# Nanobody substitutions at a helical face of a Collinsella HPr domain

The target, an HPr domain-containing protein from Collinsella, presents a mostly helical site where methionines, a valine and alanines lie beside arginines and aspartates. A binder has to cover the nonpolar surface without burying a charge that lacks a partner. Every structure and outcome here comes from prediction, and none from measurement.

Target sequence: MITISHVILSPQGLHARPIAQLCRCALDHASAIAVATRGNEADARDMVALMGLDARAGDELIITVEGPDEEPCAAAVRELCATAL

Starting nanobody: DVQLVESGGGLVQAGGSLRLSCAASGFTFSRSIMYWGRQAPGKGREWVSGISQSGSSKAYASSVKGRFTISRDNAKNTLYLQMNNLKPEDTALYYCVKFDLDDSGPPYDDDVEEYWGQGTQVTVSS

Backbone model:
């Protein structure tokens, strides 16, 4: 299990485009990706649940990646956080 | 061509209700995730509520949870937003949104595949 902590820098927060990118990443890997903030958690394969986190600039995302390909999956998540969040 | 036409906005007193509709055409509505966004005067666009393809999963911004209900009728290609207990801070241009994950060319920062309607004005007086 790999845990990533990221504070959202994008002024738009966790909006539709990074949500779609997270979902794509989750669908392309065997590992489970969970995204948590402010006491709520969503499976990254569920785009509507990710929208429901209502995460905004300044919120800390705790992202957990667990599975057989968790290292390349987590690397993809870190890149997405660095470029889109 | 994707077309999204919002309606049902208007002027309403605080505490009142409105029901917005979005008529969709030019794509397979039942296969698309849809959401409502809004833009208040002098502010950026804000996500309001989203709904899954079948309508089985729904999400709301914290500012509207418990007051707004999103729904869809896939037989009529229509998205809805029931807005109850309206507040002056809900005053905004409301638009329905379809987003598309397809990349149609080289990746650019401005190639996000979201399709937005023209919007319908909601004005809540105190």
């Amino acid at each position: 299990m790999i845990t990533i902590s990221h504070v959202i820098l994008s002024p738009q927060g966790l909006h539709a485009r990074p949500i779609a990118q997270l979902c794509r990443c989750a669908l392309d890997h065997a590992s489970a990706i969970a995204v948590a903030t402010r006491g709520n958690e969503a499976d990254a394969r569920d785009m509507v649940a990710l929208m429901g986190l209502d995460a905004r600039a300044g919120d800390e995302l705790i992202i957990t990646v667990e599975g057989p390909d968790e290292e390349p999956c987590a690397a993809a998540v870190r890149e997405l956080c660095a470029t889109a969040l | 061509d994707v077309q999204l036409v919002e309606s049902g906005g208007g002027l309403v007193q605080a505490g009142g209700s409105l029901r917005l509709s979005c008529a969709a055409s030019g794509f397979t509505f039942s296969r698309s995730i849809m959401y409502w966004g809004r833009q208040a005067p002098g502010k950026g666009r804000e996500w309001v509520s989203g709904i899954s393809q079948s309508g089985s999963s729904k999400a709301y911004a914290s500012s509207v949870k418990g007051r707004f209900t999103i729904s869809r009728d896939n037989a009529k290609n229509t998205l809805y937003l029931q807005m109850n207990n309206l507040k002056p801070e809900d005053t905004a241009l409301y638009y329905c949104v379809k987003f598309d994950l397809d990349d149609s060319g080289p990746p650019y920062d401005d190639d996000v595949e979201e399709y937005w309607g023209q919007g319908t004005q909601v004005t809540v007086s105190s």

Numbering is sequential along each chain, with no antibody scheme, and residues belong to the binder unless marked as the target's. Initially, CDR1, CDR2 and framework Trp47 mainly cover target Met47, Val48 and Met51, while CDR3 also reaches target Ala16, Arg17 and Ala20. Each mutant is built on and compared with the reference, the best design so far.

## p.Ser52Asp + p.Ala59Leu

In CDR2, Ser52 grazes target Val48, and Ala59 rests against target Val48 and Met51. Predicted affinity falls far below the reference. No reliable complex emerges. Leucine may be too bulky, or aspartate may bring charge too near nonpolar surface.

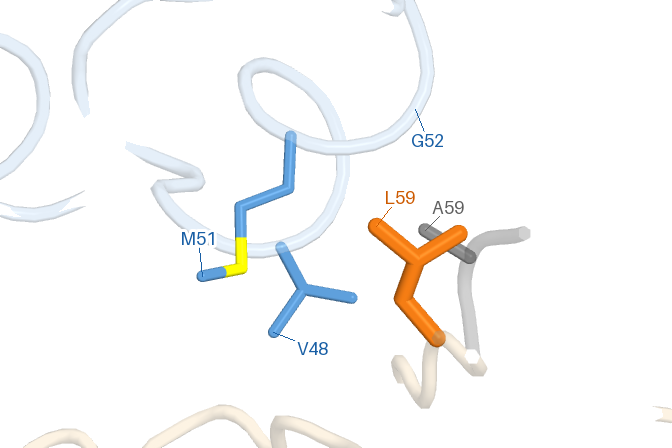
Close-up of p.Ala59Leu with target Val48, Met51 and Gly52, showing the old side chain in gray, the new in orange and target residues in blue. The close-ups each come from a single predicted structure, whose polar contacts are dashed; the description keeps to bonds found in a majority of the models.

## p.Ser52Asn + p.Asp103Pro

Ser52 skims target Val48, while CDR3 Asp103 has no lasting contact. Predicted affinity improves, and this mutant becomes the reference. Asn52 stays peripheral, but Pro103 meets target Cys23, Arg24, Leu27 and Met47, with a backbone hydrogen bond to that arginine. Ser57 gains a hydrogen bond to target Asp46 as Ser62 loses its bonds to target Asp54. Proline plausibly suits this largely nonpolar patch, though neither substitution is isolated.

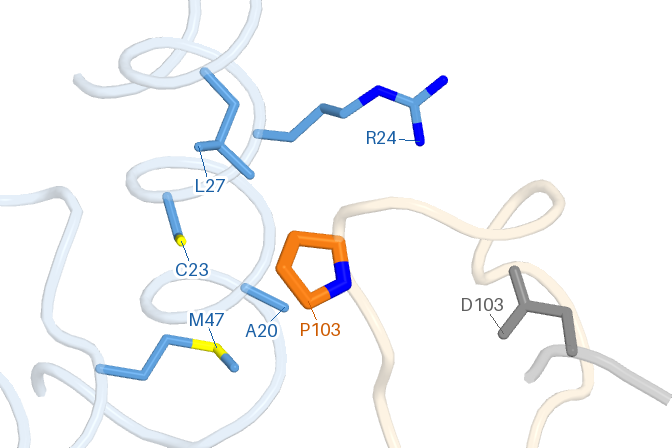
p.Asp103Pro with target Ala20, Cys23, Arg24, Leu27 and Met47, the old binder laid onto the new pose.

## p.Ser57Met + p.Asp109Gln

CDR2 Ser57 hydrogen-bonds to target Asp46, and CDR3 Asp109 brushes target Arg17. With these substitutions, the complex is expected to form less readily. The pose moves, Gln109 finds no partner, and Met57 only skims target Asp46 and Val48. Methionine cannot replace the hydroxyl's hydrogen bond, which may explain part of the loss.

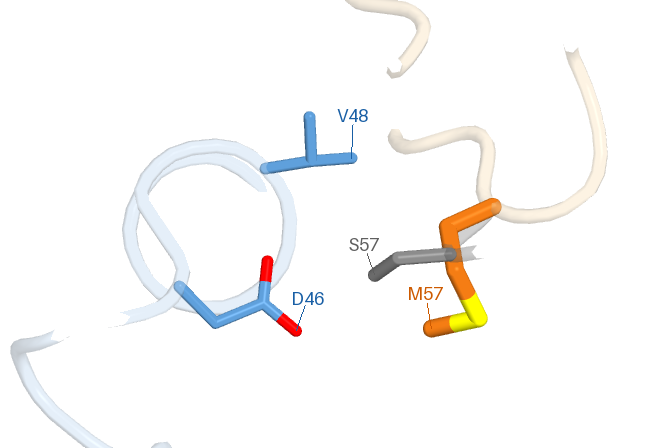
p.Ser57Met beside target Asp46 and Val48.

## p.Lys58Ile + p.Phe99Leu + p.Val112Asp

CDR2 Lys58 grazes target Val48. In CDR3, Phe99 lies against target Ala16, Met47 and Met51, while Val112 is now unengaged. This mutant has higher predicted affinity and becomes the reference. Ile58 remains marginal, Leu99 keeps only target Met51, and Asp112 makes no stable contact. The contacts do not explain the gain, although a more negative binder might suit the target's arginines.

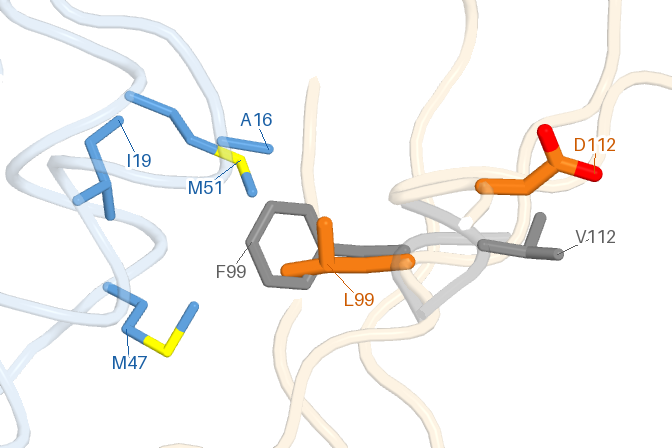
p.Phe99Leu + p.Val112Asp with target Ala16, Ile19, Met47 and Met51.

## p.Ala59Leu + p.Ser104Lys + p.Asp111Ser

Ala59 sits against target Val48, CDR3 Ser104 is free of the target, and Asp111 brushes target Arg17. Predicted affinity is greatly diminished. Again the complex cannot be placed with confidence. Both such mutants share Leu59, suggesting little room at this position, but the added positive charge and lost acid could also matter.

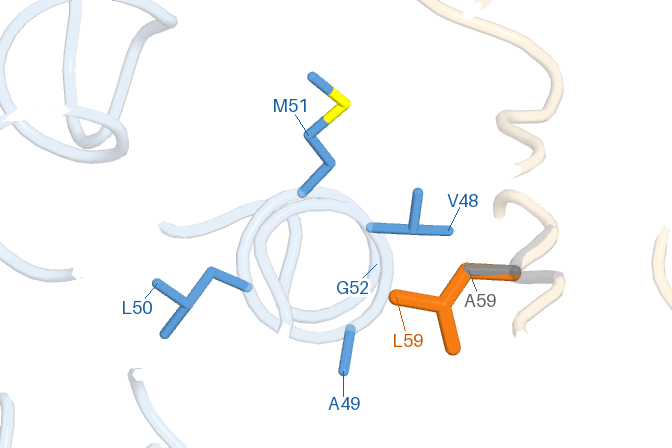
p.Ala59Leu laid onto the earlier design's pose, with target Val48, Ala49, Leu50, Met51 and Gly52.

## p.Ile33Val + p.Glu113Asn

CDR1 Ile33 touches target Met47 and Val48, and CDR3 Glu113 forms a salt bridge with target Arg17. The complex is predicted to form less readily. Val33 reaches only target Met47, Asn113 skims target Arg17 and Ala20, and Pro103 loses packing against target Cys23 and Arg24. In this background, the lost packing and ion pair seem to go uncompensated.

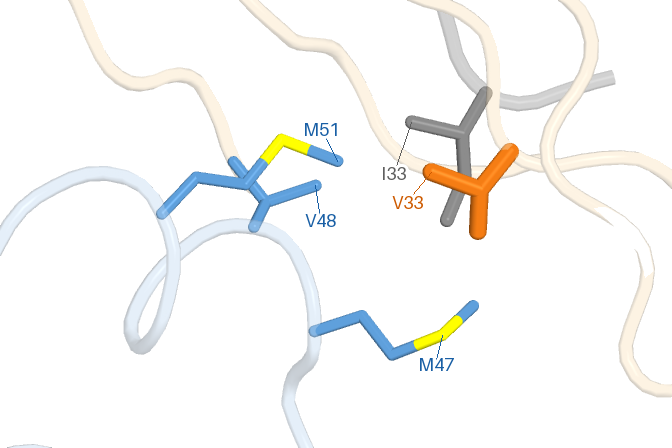
p.Ile33Val with target Met47, Val48 and Met51.

## p.Gln53Glu + p.Asp102Tyr

Neither CDR2 Gln53 nor CDR3 Asp102 holds a contact with the target. Modelled affinity decreases relative to the reference. Neither new side chain engages, and the pose shifts, separating Ile33 from target Val48, Leu101 from target Ala16 and Pro103 from target Cys23. Other contacts form, so any cost appears indirect.

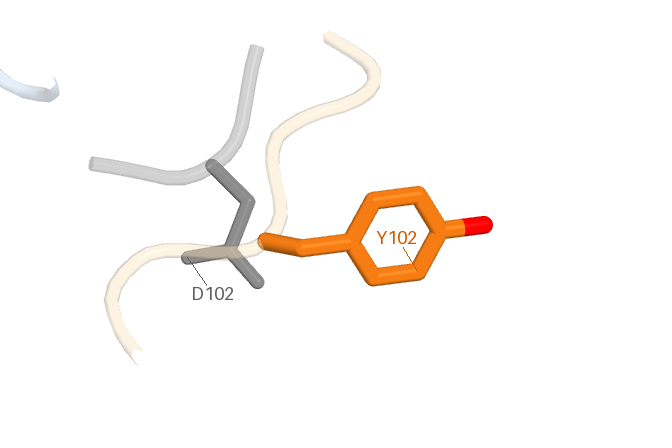
p.Asp102Tyr with the old binder laid onto the new pose and no target residue near enough to draw.

## p.Asp102Tyr + p.Asp110Gln

Asp102 is unengaged, and CDR3 Asp110 lightly touches target Arg17. Predicted affinity is diminished versus the reference. Tyr102 now lies against target Arg24, while Gln110 stays marginal. Ile33, Leu101 and Pro103 lose the same contacts as in the previous mutant. An aromatic ring can pair well with arginine, but here that may not offset the rearrangement and the removal of acidic groups.

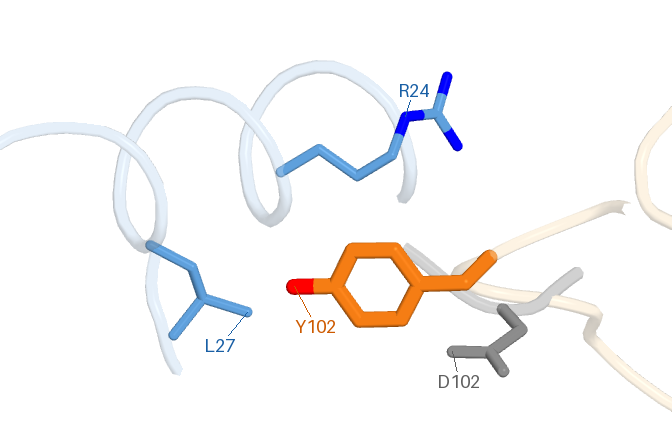
p.Asp102Tyr with target Arg24 and Leu27.

## p.Ile33Val + p.Asp102Tyr + p.Glu113Asn

Ile33 contacts target Met47 and Val48, Asp102 has no partner, and Glu113 pairs with target Arg17. The complex is expected to form more readily, making this the reference. In a shifted pose, Val33 keeps target Met47, Tyr102 meets target Arg24, and Asn113 grazes target Arg17, Ala20 and Arg24. Trp47 gains a hydrogen bond to target Asp54.

All of these substitutions appeared in weaker mutants. Adding Tyr102 reverses the predicted effect of p.Ile33Val + p.Glu113Asn, which suggests that they depend on one another, perhaps through the new pose.

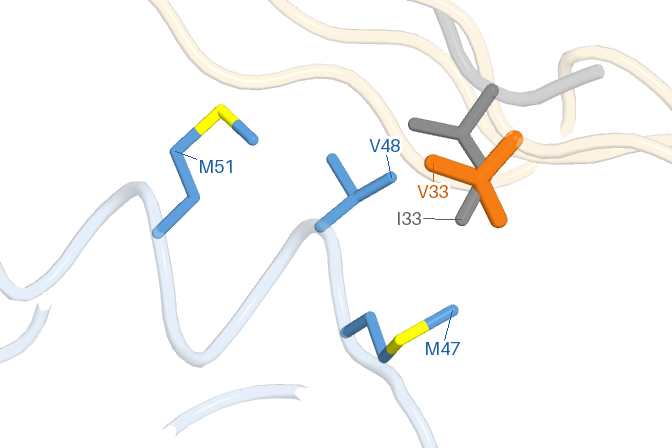
p.Ile33Val beside target Met47, Val48 and Met51.

## p.Ser54Asp + p.Glu114Thr

CDR2 Ser54 makes no persistent contact, while CDR3 Glu114 rests against target Ala16. Predicted affinity increases, and both substitutions enter the reference. Binder Asp54 is unengaged and Thr114 only brushes target Ala16. However, Asp111 now touches that alanine and hydrogen-bonds to its backbone, and Asn113 settles against target Arg17. The shorter threonine may make room for Asp111, whose carboxylate suits the exposed backbone NH groups typical of a helix's start.

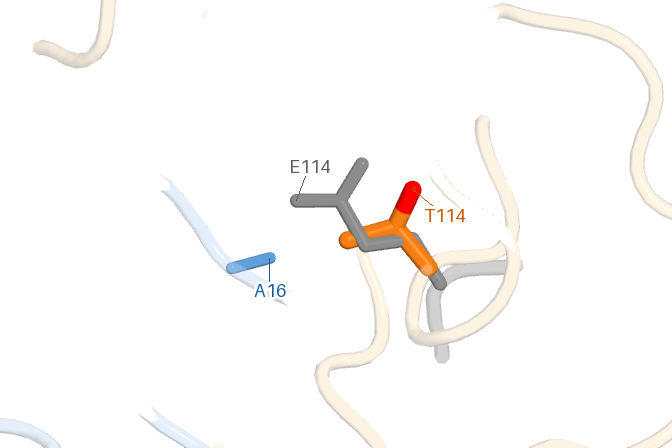
p.Glu114Thr beside target Ala16.

## p.Tyr35Val + p.Asn113Phe

CDR1 Tyr35 contacts target Met51, and Asn113 lies along target Ala16, Arg17 and Ala20. Predicted affinity drops sharply. Val35 still reaches target Met51, and Phe113 keeps target Arg17 and Ala20. Yet Leu99, Asp111 and position 113 all lose target Ala16, including the backbone hydrogen bond. The phenyl ring may crowd this corner, or the smaller valine may give CDR3 less support.

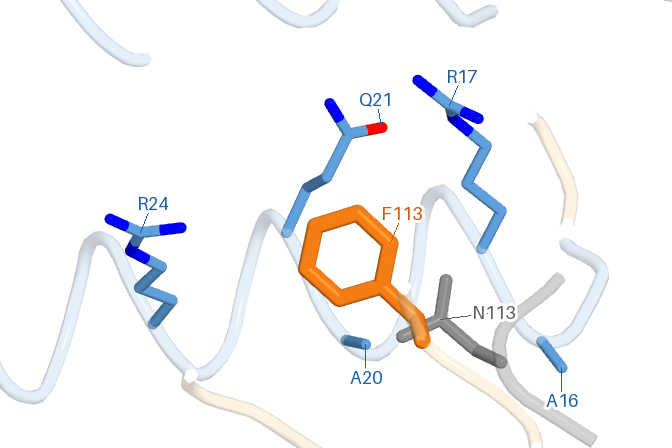
p.Asn113Phe with target Ala16, Arg17, Ala20, Gln21 and Arg24.

## p.Val33Gly + p.Leu101Trp

Val33 touches target Met47. CDR3 Leu101 nestles among target Cys23, Arg24 and Met47, its backbone hydrogen-bonded to the arginine. The complex is predicted to form far less readily. Gly33 makes no contact, Trp101 reaches target Leu27 instead, and Tyr102 leaves target Arg24. Despite new contacts further along CDR3, both substituted positions abandon target Met47, suggesting that glycine is too small, tryptophan too large, or both.

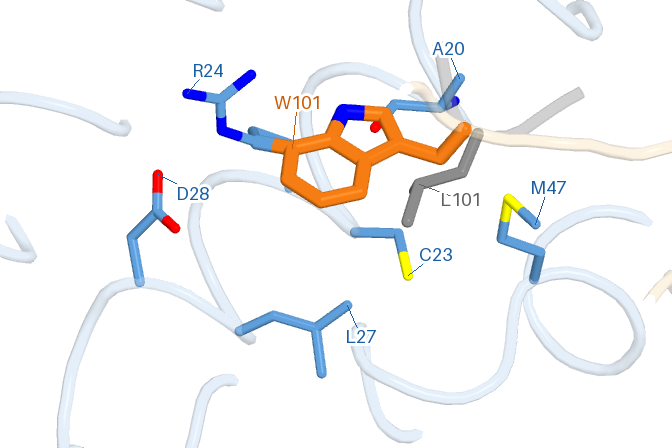
p.Leu101Trp with target Ala20, Cys23, Arg24, Leu27, Asp28 and Met47.

## p.Tyr35Lys + p.Asp110Glu

Tyr35 lies against target Met51, and Asp110 against target Gln12. Modelled affinity is far lower than the reference's. Lys35 keeps the methionine contact, while Glu110 only skims target His15 and Arg17. Leu99 loses target Met47, and Asp111 releases target Ala16. As with Val35, merely touching the methionine is not enough, so the tyrosine ring may support CDR3, although the longer glutamate could also displace Asp111.

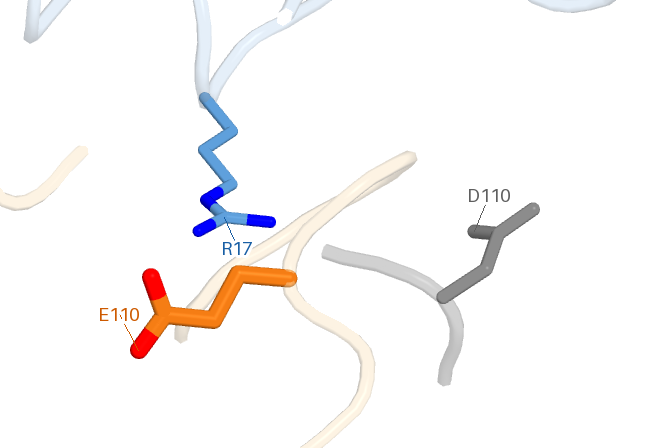
p.Asp110Glu with target Arg17, the old binder laid onto the new pose.

## p.Leu101Glu + p.Asp112Lys

Leu101 contacts target Cys23, Arg24 and Met47, and Asp112 by now forms a salt bridge with target Arg17. Predicted affinity is greatly reduced. Glu101 retains only target Met47, Lys112 has no partner, and Asp111 and Asn113 lose their hold on target Ala16 and Arg17, respectively. Both changes are plausible causes: one puts charge into a nonpolar patch, and the other turns attraction to arginine into repulsion.

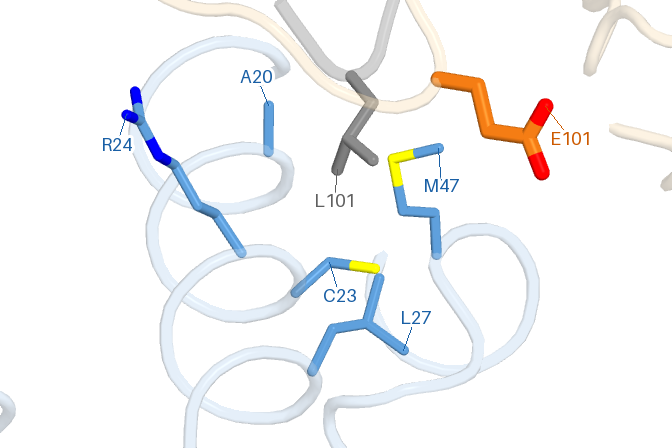
p.Leu101Glu with target Ala20, Cys23, Arg24, Leu27 and Met47.

## p.Asp100Asn + p.Tyr102Arg

CDR3 Asp100 grazes target Ala20, while Tyr102 rests on target Arg24. The complex is expected to form much less readily. Asn100 stays marginal, and Arg102 trades the ring's packing for a backbone hydrogen bond to target Arg24. Leu101 loses packing against that arginine, and Asp111 detaches from target Ala16. Both substitutions make CDR3 more positive, which probably suits this arginine-bearing helix poorly.

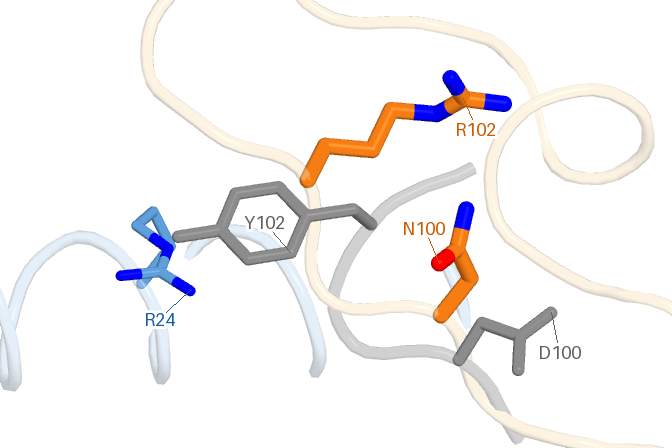
p.Asp100Asn + p.Tyr102Arg with target Arg24.

## p.Leu99Tyr + p.Gly105Pro

Leu99 touches target Ala16 and Met47, whereas CDR3 Gly105 has no stable contact. Predicted affinity decreases steeply. Tyr99 meets target Ala20 and Met47, Pro105 stays unengaged, and Tyr102 gains a hydrogen bond to target Asp28. However, Asp111 loses target Ala16 and the Asp112 salt bridge breaks. The larger ring or the stiffer backbone may pull the acidic stretch out of place.

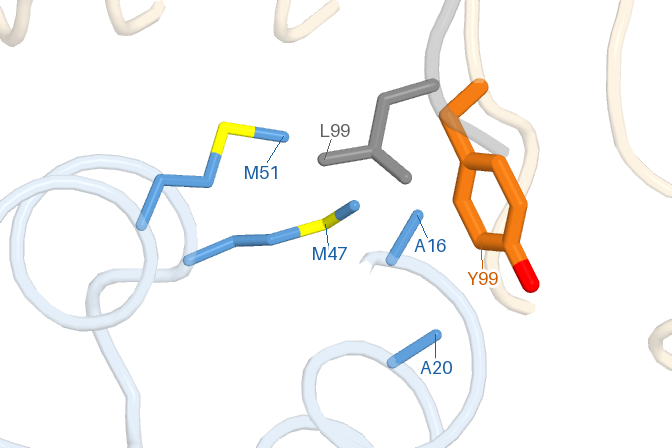
p.Leu99Tyr with target Ala16, Ala20, Met47 and Met51.

## p.Ser57His + p.Tyr102Phe + p.Thr114Ser

Ser57 hydrogen-bonds to target Asp46 and touches target Val48, Tyr102 lies against target Arg24, and Thr114 brushes target Ala16. Predicted affinity is far below the reference. Every one of these interactions survives, and His57 adds packing against target Asp46, so the contacts leave the loss unexplained.

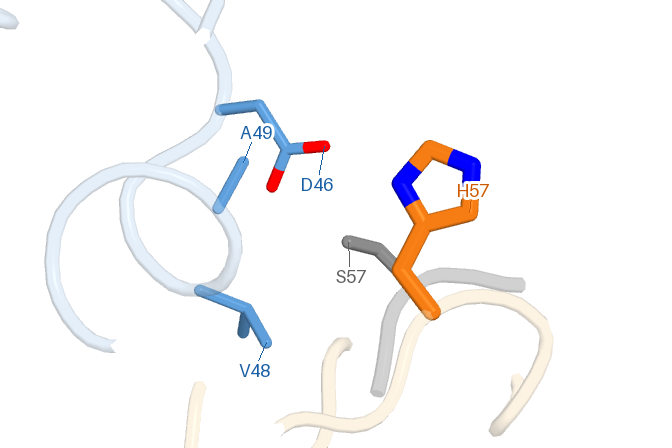
p.Ser57His with target Asp46, Val48 and Ala49.

## The final design and what the target wants

The best design is the reference established by p.Ser54Asp + p.Glu114Thr. Its complex is confidently modelled, and its predicted affinity is far above that of the starting nanobody. It carries p.Ile33Val + p.Ser52Asn + p.Ser54Asp + p.Lys58Ile + p.Phe99Leu + p.Asp102Tyr + p.Asp103Pro + p.Val112Asp + p.Glu113Asn + p.Glu114Thr.

Final sequence: DVQLVESGGGLVQAGGSLRLSCAASGFTFSRSVMYWGRQAPGKGREWVSGINQDGSSIAYASSVKGRFTISRDNAKNTLYLQMNNLKPEDTALYYCVKLDLYPSGPPYDDDDNTYWGQGTQVTVSS

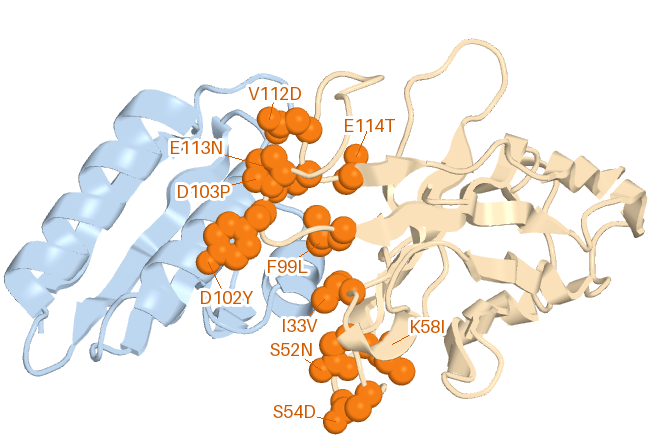
The whole final complex, with the target pale blue, the binder pale orange and side chains that differ from the start as orange spheres.

Because substitutions came in groups, preferences at single positions remain inferences. Over target Met47, the predictions favor medium-sized aliphatic side chains: Val33, Leu99 and Leu101, the last also reaching target Cys23 and Arg24. Aromatic Tyr35 and Trp47 cover target Met51, with Trp47 hydrogen-bonding to target Asp54. Small Ser57 and Ala59 fit against target Val48, the serine bonding to target Asp46. Tyr102 suits target Arg24, though only in some backgrounds.

Around target Ala16 and Arg17, the predictions favor short acidic and polar side chains. Asp111 bonds to the backbone of both, Asp112 pairs with the arginine, Asn113 lies alongside, and Asp110 reaches target Gln12. Many of the steepest predicted losses coincide with Asp111 leaving target Ala16.

The predictions argue against added bulk at binder positions 57, 59, 99, 101 and 113, replacing Tyr35, stripping the side chain from position 33, placing charge at 101, and introducing basic residues into CDR3.